# Designing a minibinder for a PemK/MazF family toxin

The target is a type II toxin-antitoxin system PemK/MazF family toxin from Coriobacteriia.

Target sequence: MKIVSISQDFFDLVDGDRELMLKHNRPCIVVVRLRFRAKRRDFAVPLRSNIAPNVPKDQYFALPPRPTTRPGCRHGIHYIKMFPIAKSYQRRFRTEGSAYYETLQRIIDGNTKRIVSECQSYLDRYEREGRPRFAVDIDRIVGLLEGEK

Starting binder sequence: MSKEELIREIKEEMEELRNWMKIAREILKELEGAGEANSDEYKMIKKVLKVERKRYKENEKLLKKLQQ

Predicted complex (target, then binder):
Amino acid sequence: MKIVSISQDFFDLVDGDRELMLKHNRPCIVVVRLRFRAKRRDFAVPLRSNIAPNVPKDQYFALPPRPTTRPGCRHGIHYIKMFPIAKSYQRRFRTEGSAYYETLQRIIDGNTKRIVSECQSYLDRYEREGRPRFAVDIDRIVGLLEGEK
Amino acid sequence: MSKEELIREIKEEMEELRNWMKIAREILKELEGAGEANSDEYKMIKKVLKVERKRYKENEKLLKKLQQ
């Protein structure tokens, strides 16, 4: 799985979702060909450095803390913050020369099957039960991306 | 959450931390072998390892308390 950043053009297109994490240079992983509403789509899943201690552990894949991760908080790939993404909005996230990002890449590469499976399970629940509280509105973003044609 | 479920979760977190600490130590050793023991990258990984060790000890203390 690649670590990417998301272009400003994407955020300009989808502006209006408070749960969408708009922070400049936020790293995301891209999970390709996830099934959502009978269609295969690529999704970006953001890395969050300060996931609150009360967030259920099945909502994220835990990563090593950053030096800036607050006490009690978790660093992780946060599934409910995922959003559909086209390749044209993906930008290379430079990890060259960063020992910390090499650590993250080793962990992610060793857990690809689990991360994909948990992302797919989240989307299945989203379809079945509706958008959970604090989740990105995936249906809205799908509509905006499809309207861009 | 039951006491047994909490103990299981603490043990799982300690296993995660152990694996992360192992990776951090491997990377520190690689940087040392490359002559980069004074680099900003080396200092960054040392800080991460310090946080992981602290969390491991906090969980160890909590686990001991729950098993009394």

Every structure and binding effect described here is a computer prediction, not a measurement.

## Round 1: Glu13Trp

Q: Glu13, in the binder's first helix, forms a salt bridge with the target's Lys57. Is Glu13Trp predicted to improve binding, or is it a liability?

A: It is probably a liability, so the starting design remains the running best. Trp13 packs against the target's Arg74 and binder Glu12 takes over Lys57, but binder Glu30 loses its bridge to target Arg106. An uncharged ring may suit this basic patch less than an acid does.

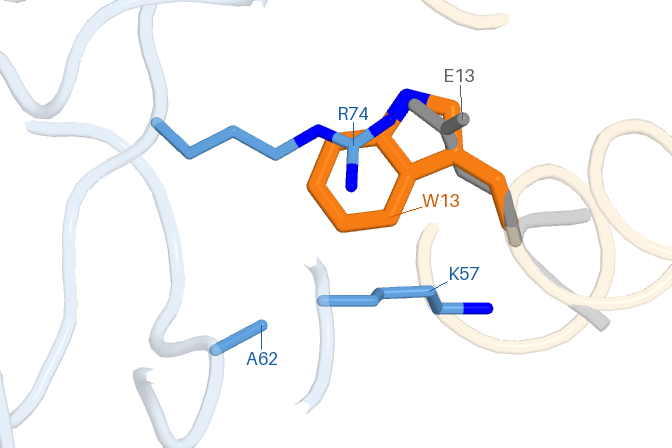
Glu13Trp near target Lys57, Ala62 and Arg74, with the old side chain gray, the new one orange and target residues blue. Dashes in these pictures mark polar contacts in a single prediction; the text counts only contacts that most of the models share.

## Round 2: Trp20Ser

Q: Binder Trp20, in helix 1, lies against the target's Ala62, Leu63, Pro64, Pro65 and Ile107. Judge Trp20Ser: does predicted binding drop?

A: Yes, it drops sharply, and no reliable bound structure emerges. Small, polar serine presumably cannot cover the broad hydrophobic surface that tryptophan does.

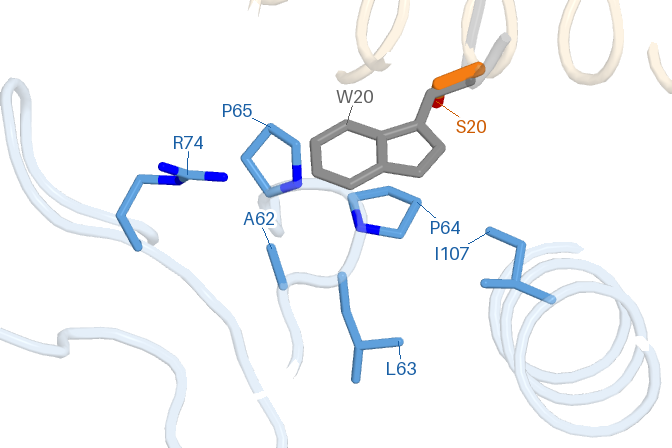
Trp20Ser with target residues 62 to 65 and Ile107.

## Round 3: Glu52Asp

Q: Binder Glu52, in helix 2, rests on the target's Pro65. Choose one label for the predicted effect of Glu52Asp: beneficial, detrimental or neutral.

A: Strongly detrimental. The binder can no longer be placed with confidence. Aspartate keeps the charge but is shorter and less favorable in helices, which may matter; the single contact hardly explains so large a loss.

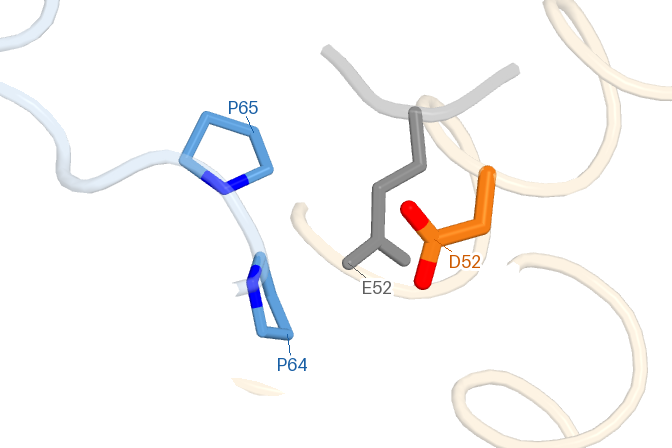
Glu52Asp beside target Pro64 and Pro65.

## Round 4: Val48Asn

Q: Binder Val48, in helix 2, packs against the target's Pro67 and Tyr100. Does Val48Asn enhance predicted binding?

A: No, it greatly reduces it, leaving the binding mode uncertain. A polar amide between these two rings would probably give up water without finding good hydrogen-bond partners.

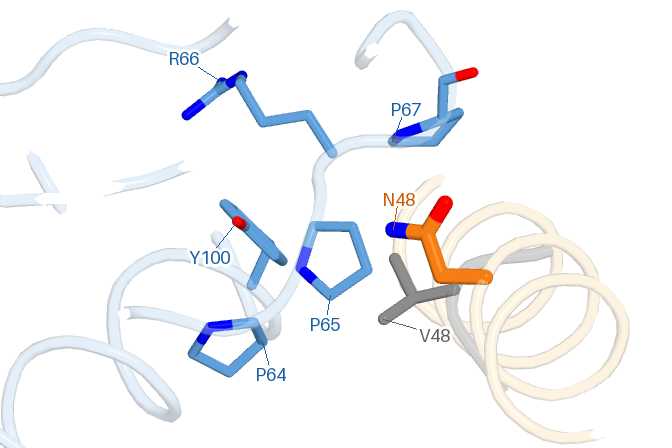
Val48Asn with target Pro65, Pro67 and Tyr100.

## Round 5: Glu16Tyr

Q: Binder Glu16, in helix 1, pairs with the target's Arg74. Does Glu16Tyr help or hinder modelled binding?

A: It hinders it. Tyr16 contacts the target's Ala62, Pro65 and Arg74 and hydrogen-bonds to the Leu63 backbone, with further gains around target residues 98 to 100. However, the salt bridges from binder positions 13 and 16 disappear, binder Trp20 leaves Ala62, and binder Ile23 leaves target Ile107. The new contacts apparently do not repay those losses.

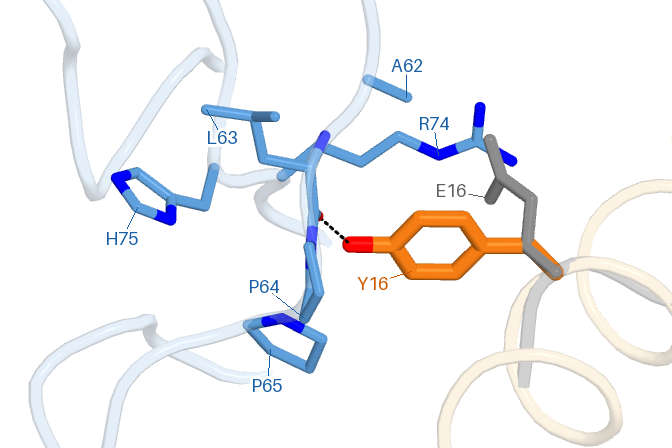
Glu16Tyr with target Ala62, Leu63, Pro65 and Arg74.

## Round 6: Glu30Arg, Val48Leu and Arg55His

Q: Binder Glu30, in helix 1, bridges to target Arg106. In helix 2, Val48 touches target Pro67 and Tyr100, while Arg55 lies on target Pro65 and hydrogen-bonds to the Cys73 backbone, near the like-charged Arg74. With Glu30Arg, Val48Leu and Arg55His together, does predicted binding fall?

A: Yes, steeply, and no dependable complex is found. Arg30 could repel Arg106, leucine could crowd its site, and histidine may fall short of the target backbone, but the three effects cannot be separated.

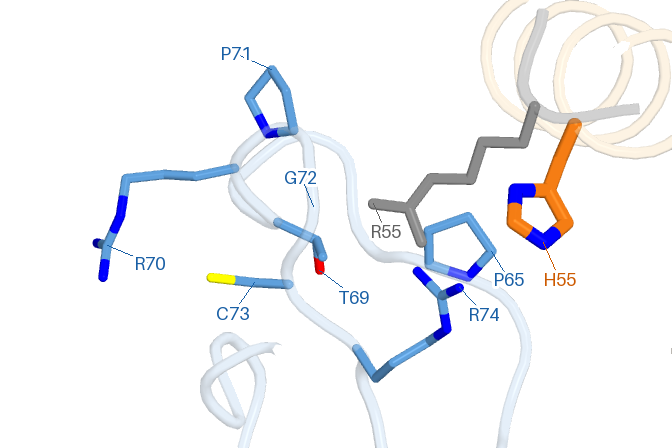
Arg55His with target Pro65, Cys73 and Arg74.

## Round 7: Glu41Arg

Q: Binder Glu41, in helix 2, touches the target's Ser98 and hydrogen-bonds to the Ala99 backbone. Is Glu41Arg expected to be beneficial, detrimental or neutral?

A: Detrimental. Arg41 packs on Ala99 and forms a salt bridge with target Glu102, but the backbone bond goes, as does binder Ile45's contact with target Tyr100. Glutamate can accept a hydrogen bond from a backbone NH, which arginine's side chain cannot, and that may be worth more than the new bridge.

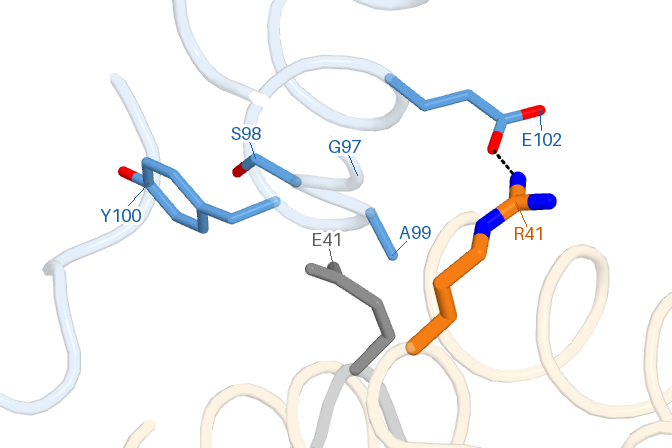
Glu41Arg with target Ser98, Ala99, Tyr100 and Glu102.

## Round 8: Glu52Arg

Q: Glu52Arg replaces the helix 2 glutamate that meets the target's Pro65. Does it strengthen computed binding?

A: No, it weakens it severely, with no trustworthy placement of the binder. A positive charge may be unwelcome near this basic target, yet aspartate also fares badly, so charge alone cannot account for both results.

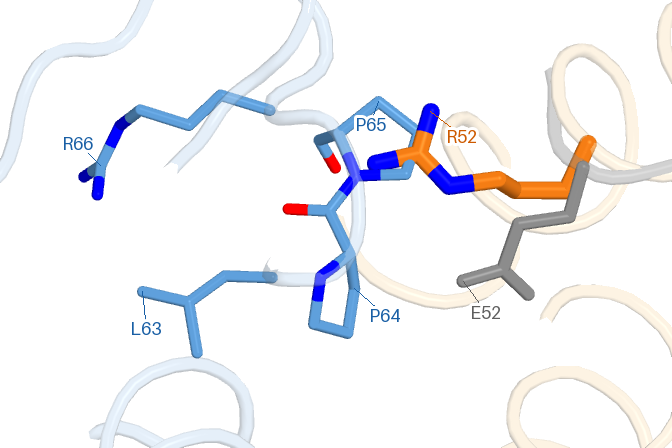
Glu52Arg beside target Pro64, Pro65 and Arg66.

## Round 9: Arg55Val

Q: Binder Arg55 contacts the target's Pro65 and Cys73 backbone and sits close to its Arg74. Is Arg55Val a predicted improvement or a liability?

A: A major liability, with no convincing bound arrangement. Valine removes the like charge near Arg74 but has neither arginine's reach nor its hydrogen-bond donors, which seem to matter more.

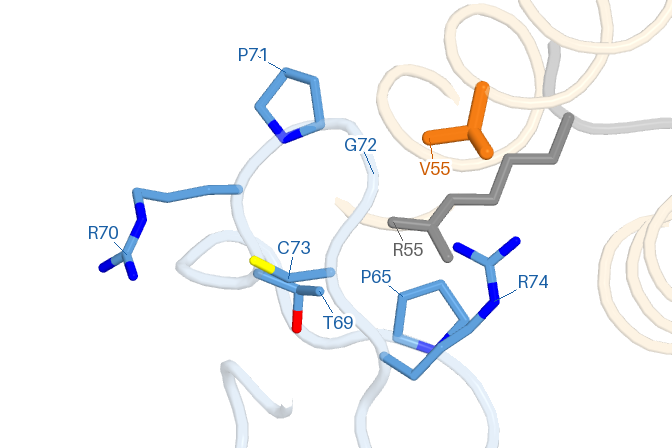
Arg55Val with target Pro65 and loop residues 69 to 74.

## Round 10: Val48Phe

Q: Binder Val48 sits against the target's Pro67 and Tyr100. Judge Val48Phe: does modelled binding decline?

A: Yes, heavily, and the model cannot settle on a complex. Phenylalanine is hydrophobic but much bulkier. Taken with the asparagine result, this suggests a snug site that needs a side chain both small and nonpolar.

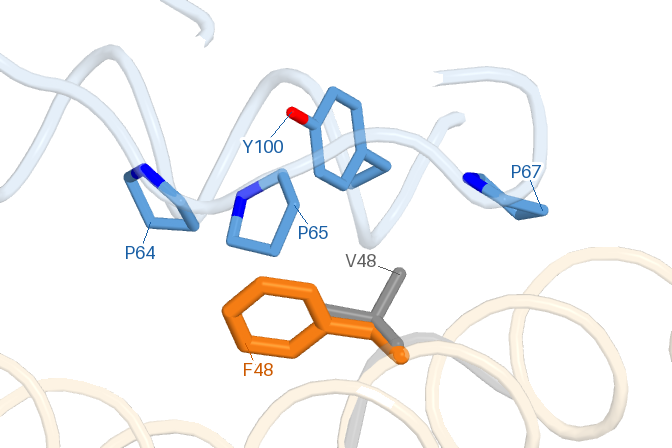
Val48Phe with target Pro65, Pro67 and Tyr100.

## Round 11: Ile45Arg, Lys47Arg and Arg55Pro

Q: In binder helix 2, Ile45 touches target Ala99 and Tyr100, Lys47 touches Pro67, and Arg55 meets Pro65 and the Cys73 backbone. Which label fits the prediction for Ile45Arg, Lys47Arg and Arg55Pro combined: beneficial, detrimental or neutral?

A: Highly detrimental; how the binder would sit becomes unclear. Arg45 brings charge to a hydrophobic contact, and proline may disrupt the helix besides removing Arg55's hydrogen bond. No single swap can be blamed.

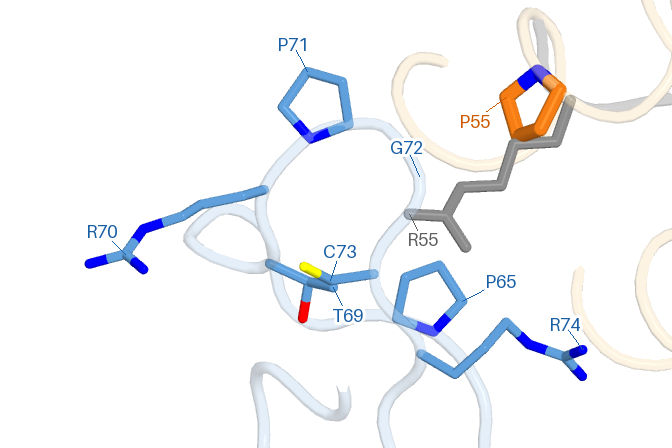
Arg55Pro with target Pro65, Cys73 and Arg74.

## Round 12: Ile27Val

Q: Binder Ile27, in helix 1, packs against Thr103 and Arg106 on a target helix. Does Ile27Val enhance predicted binding?

A: Yes, greatly, and this variant becomes the running best. Val27 only grazes the target's Ala99, Thr103 and Arg106, so the contacts do not explain the gain. Removing one carbon may let the helices settle together more comfortably.

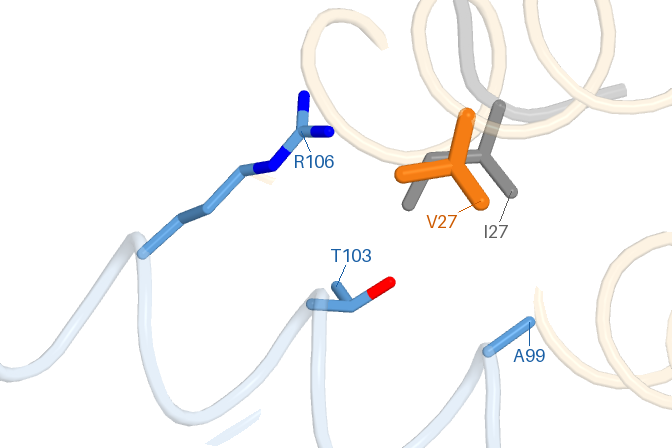
Ile27Val with target Ala99, Thr103 and Arg106.

## Round 13: Trp20Phe

Q: In the running best, which now carries Val27, Trp20 covers the target's residues 62 to 65 and Ile107. Does Trp20Phe improve computed binding, or is it a liability?

A: It is a serious liability. Phe20 lands on the target's Arg66, Pro67 and Tyr100 instead, and binder Glu13 loses its bridge to target Lys57. Since serine also does poorly, tryptophan's large double ring seems necessary to hold the binder in position.

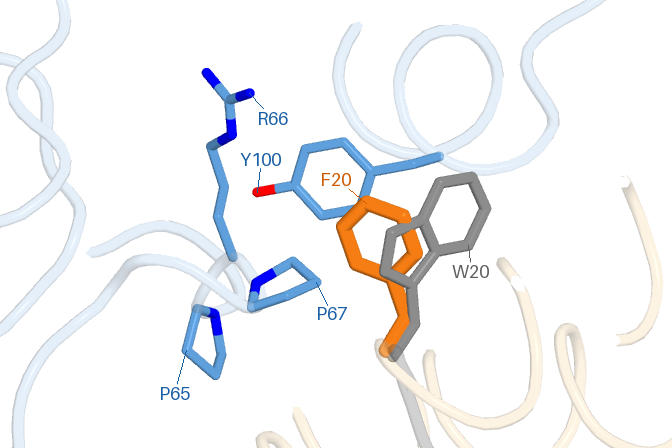
Trp20Phe with target Pro65, Arg66, Pro67 and Tyr100.

## Round 14: Glu13Ala

Q: In the running best, Glu13 forms salt bridges with both Lys57 and Arg74 of the target. With Glu13Ala, does predicted binding drop?

A: Yes, by a wide margin, and no credible complex remains. Both alanine and tryptophan remove the negative charge, suggesting that this basic pair favors an acid.

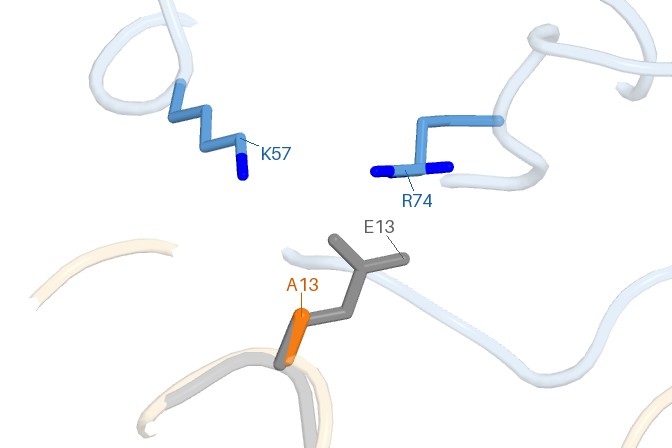
Glu13Ala with target Lys57 and Arg74.

## Round 15: Lys3Arg, Asn19Tyr and Ala24Thr

Q: Binder Lys3, Asn19 and Ala24, all in helix 1, make no consistent contact with the target. Label the predicted effect of Lys3Arg, Asn19Tyr and Ala24Thr together: beneficial, detrimental or neutral.

A: Beneficial, and all three join Val27 in the running best. Tyr19 packs against the target's Ile107 and hydrogen-bonds to Asn111, Thr24 brushes Thr103, and Arg3 still has no steady partner. Binder Ile23 gains contact with target Arg106, while binder Glu52 leaves target Pro65. Tyrosine's ring and hydroxyl plausibly extend the interface, but no variant isolates their contribution.

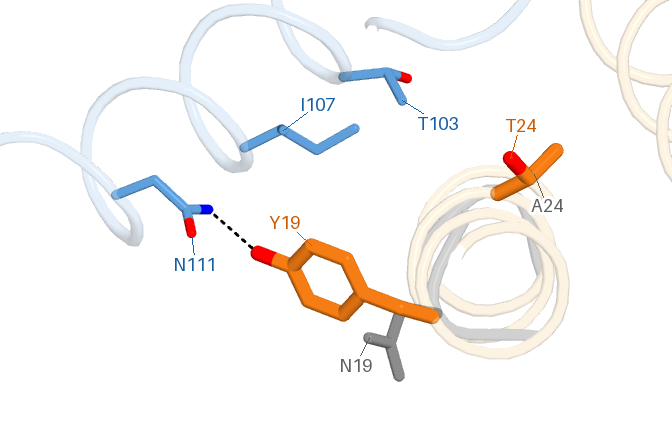
Asn19Tyr and Ala24Thr with target Thr103, Ile107 and Asn111.

## Round 16: Ile45Leu

Q: Binder Ile45, in helix 2, rests against the target's Ala99 and Tyr100. Does Ile45Leu enhance modelled binding?

A: Yes, and Leu45 is carried into the running best. It keeps both partners, while binder Ile23 now packs against target Thr103 and binder Val27 against Ala99 and Glu102. Leucine is the same size but branches farther from the backbone, which may let helix 1 sit closer.

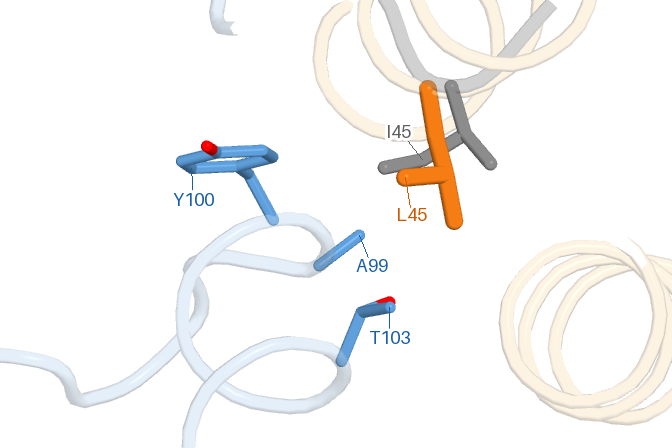
Ile45Leu with target Ala99, Tyr100 and Thr103.

## Round 17: Glu41Ile

Q: Binder Glu41 now touches the target's Gly97 and Ser98 and still hydrogen-bonds to the Ala99 backbone. Is Glu41Ile expected to improve binding or to harm it?

A: It harms it badly. Ile41 contacts all three residues but makes no hydrogen bond, and binder Val27 loses target Glu102. Arginine forfeits the same bond, so a side chain that accepts it appears important here.

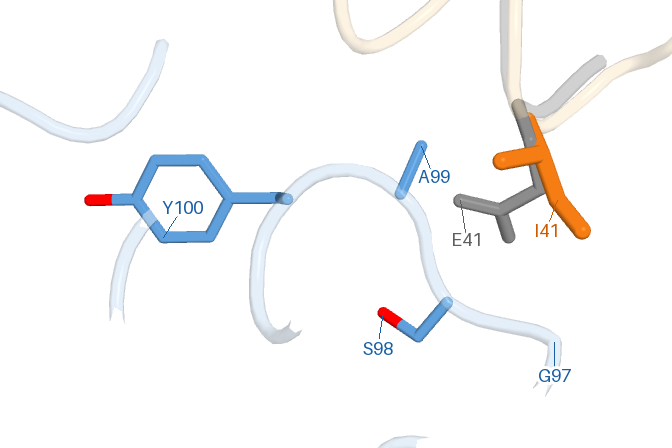
Glu41Ile with target Gly97, Ser98, Ala99 and Tyr100.

## Round 18: Ile23Arg

Q: Binder Ile23, in helix 1, packs against the target's Thr103, Arg106 and Ile107. Judge Ile23Arg: does predicted binding drop?

A: Yes, drastically, and the binder has no well-defined position. Arginine probably spoils the hydrophobic packing while placing a positive charge beside Arg106.

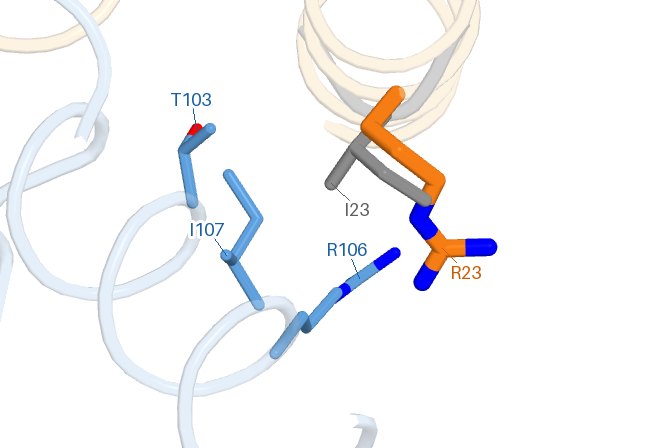
Ile23Arg with target Thr103, Arg106 and Ile107.

## The final design

The best design overall comes from round 16 and carries Lys3Arg, Asn19Tyr, Ala24Thr, Ile27Val and Ile45Leu. It is predicted to bind far better than the start, through a confidently modelled interface.

Final binder sequence: MSREELIREIKEEMEELRYWMKITREVLKELEGAGEANSDEYKMLKKVLKVERKRYKENEKLLKKLQQ

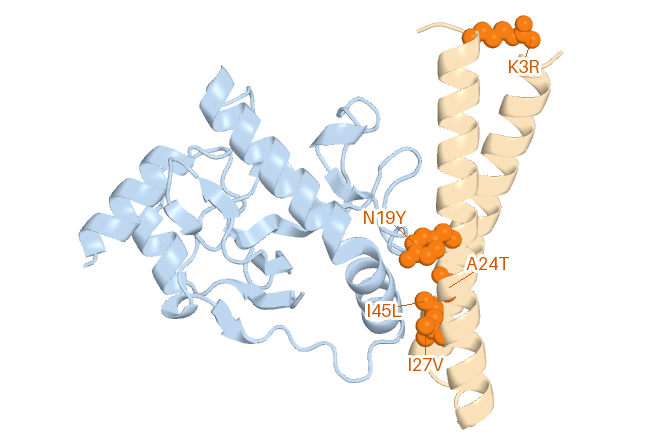
The final complex, with the target pale blue, the binder pale orange and side chains that differ from the start as orange spheres.

## What this target wants from a binder

The predictions favor a closely fitted hydrophobic center. On the binder, that means tryptophan at 20 over the target's Ala62 to Pro65 and Ile107, isoleucine at 23 against the target helix, and valine at 48 against Pro67 and Tyr100. Small changes in shape count: valine is preferred to isoleucine at 27, and leucine to isoleucine at 45. Tyrosine at 19 reaches the target's Ile107 and Asn111, though its support comes only from a combined swap.

Around that center, the predictions favor glutamates at binder positions 13 and 16 facing the target's Lys57 and Arg74, and keep another at 30 facing Arg106, never changed on its own. Binder Glu41 and Arg55 supply hydrogen bonds to the target backbone, at Ala99 and at Arg70 and Cys73 respectively. Glutamate is also preferred at 52 in the starting design, for reasons the contacts leave unclear.

The predictions argue against shrinking binder Trp20, putting a bulky or polar residue at 48, placing arginine at 23, and trading the salt bridges or backbone hydrogen bonds for extra packing.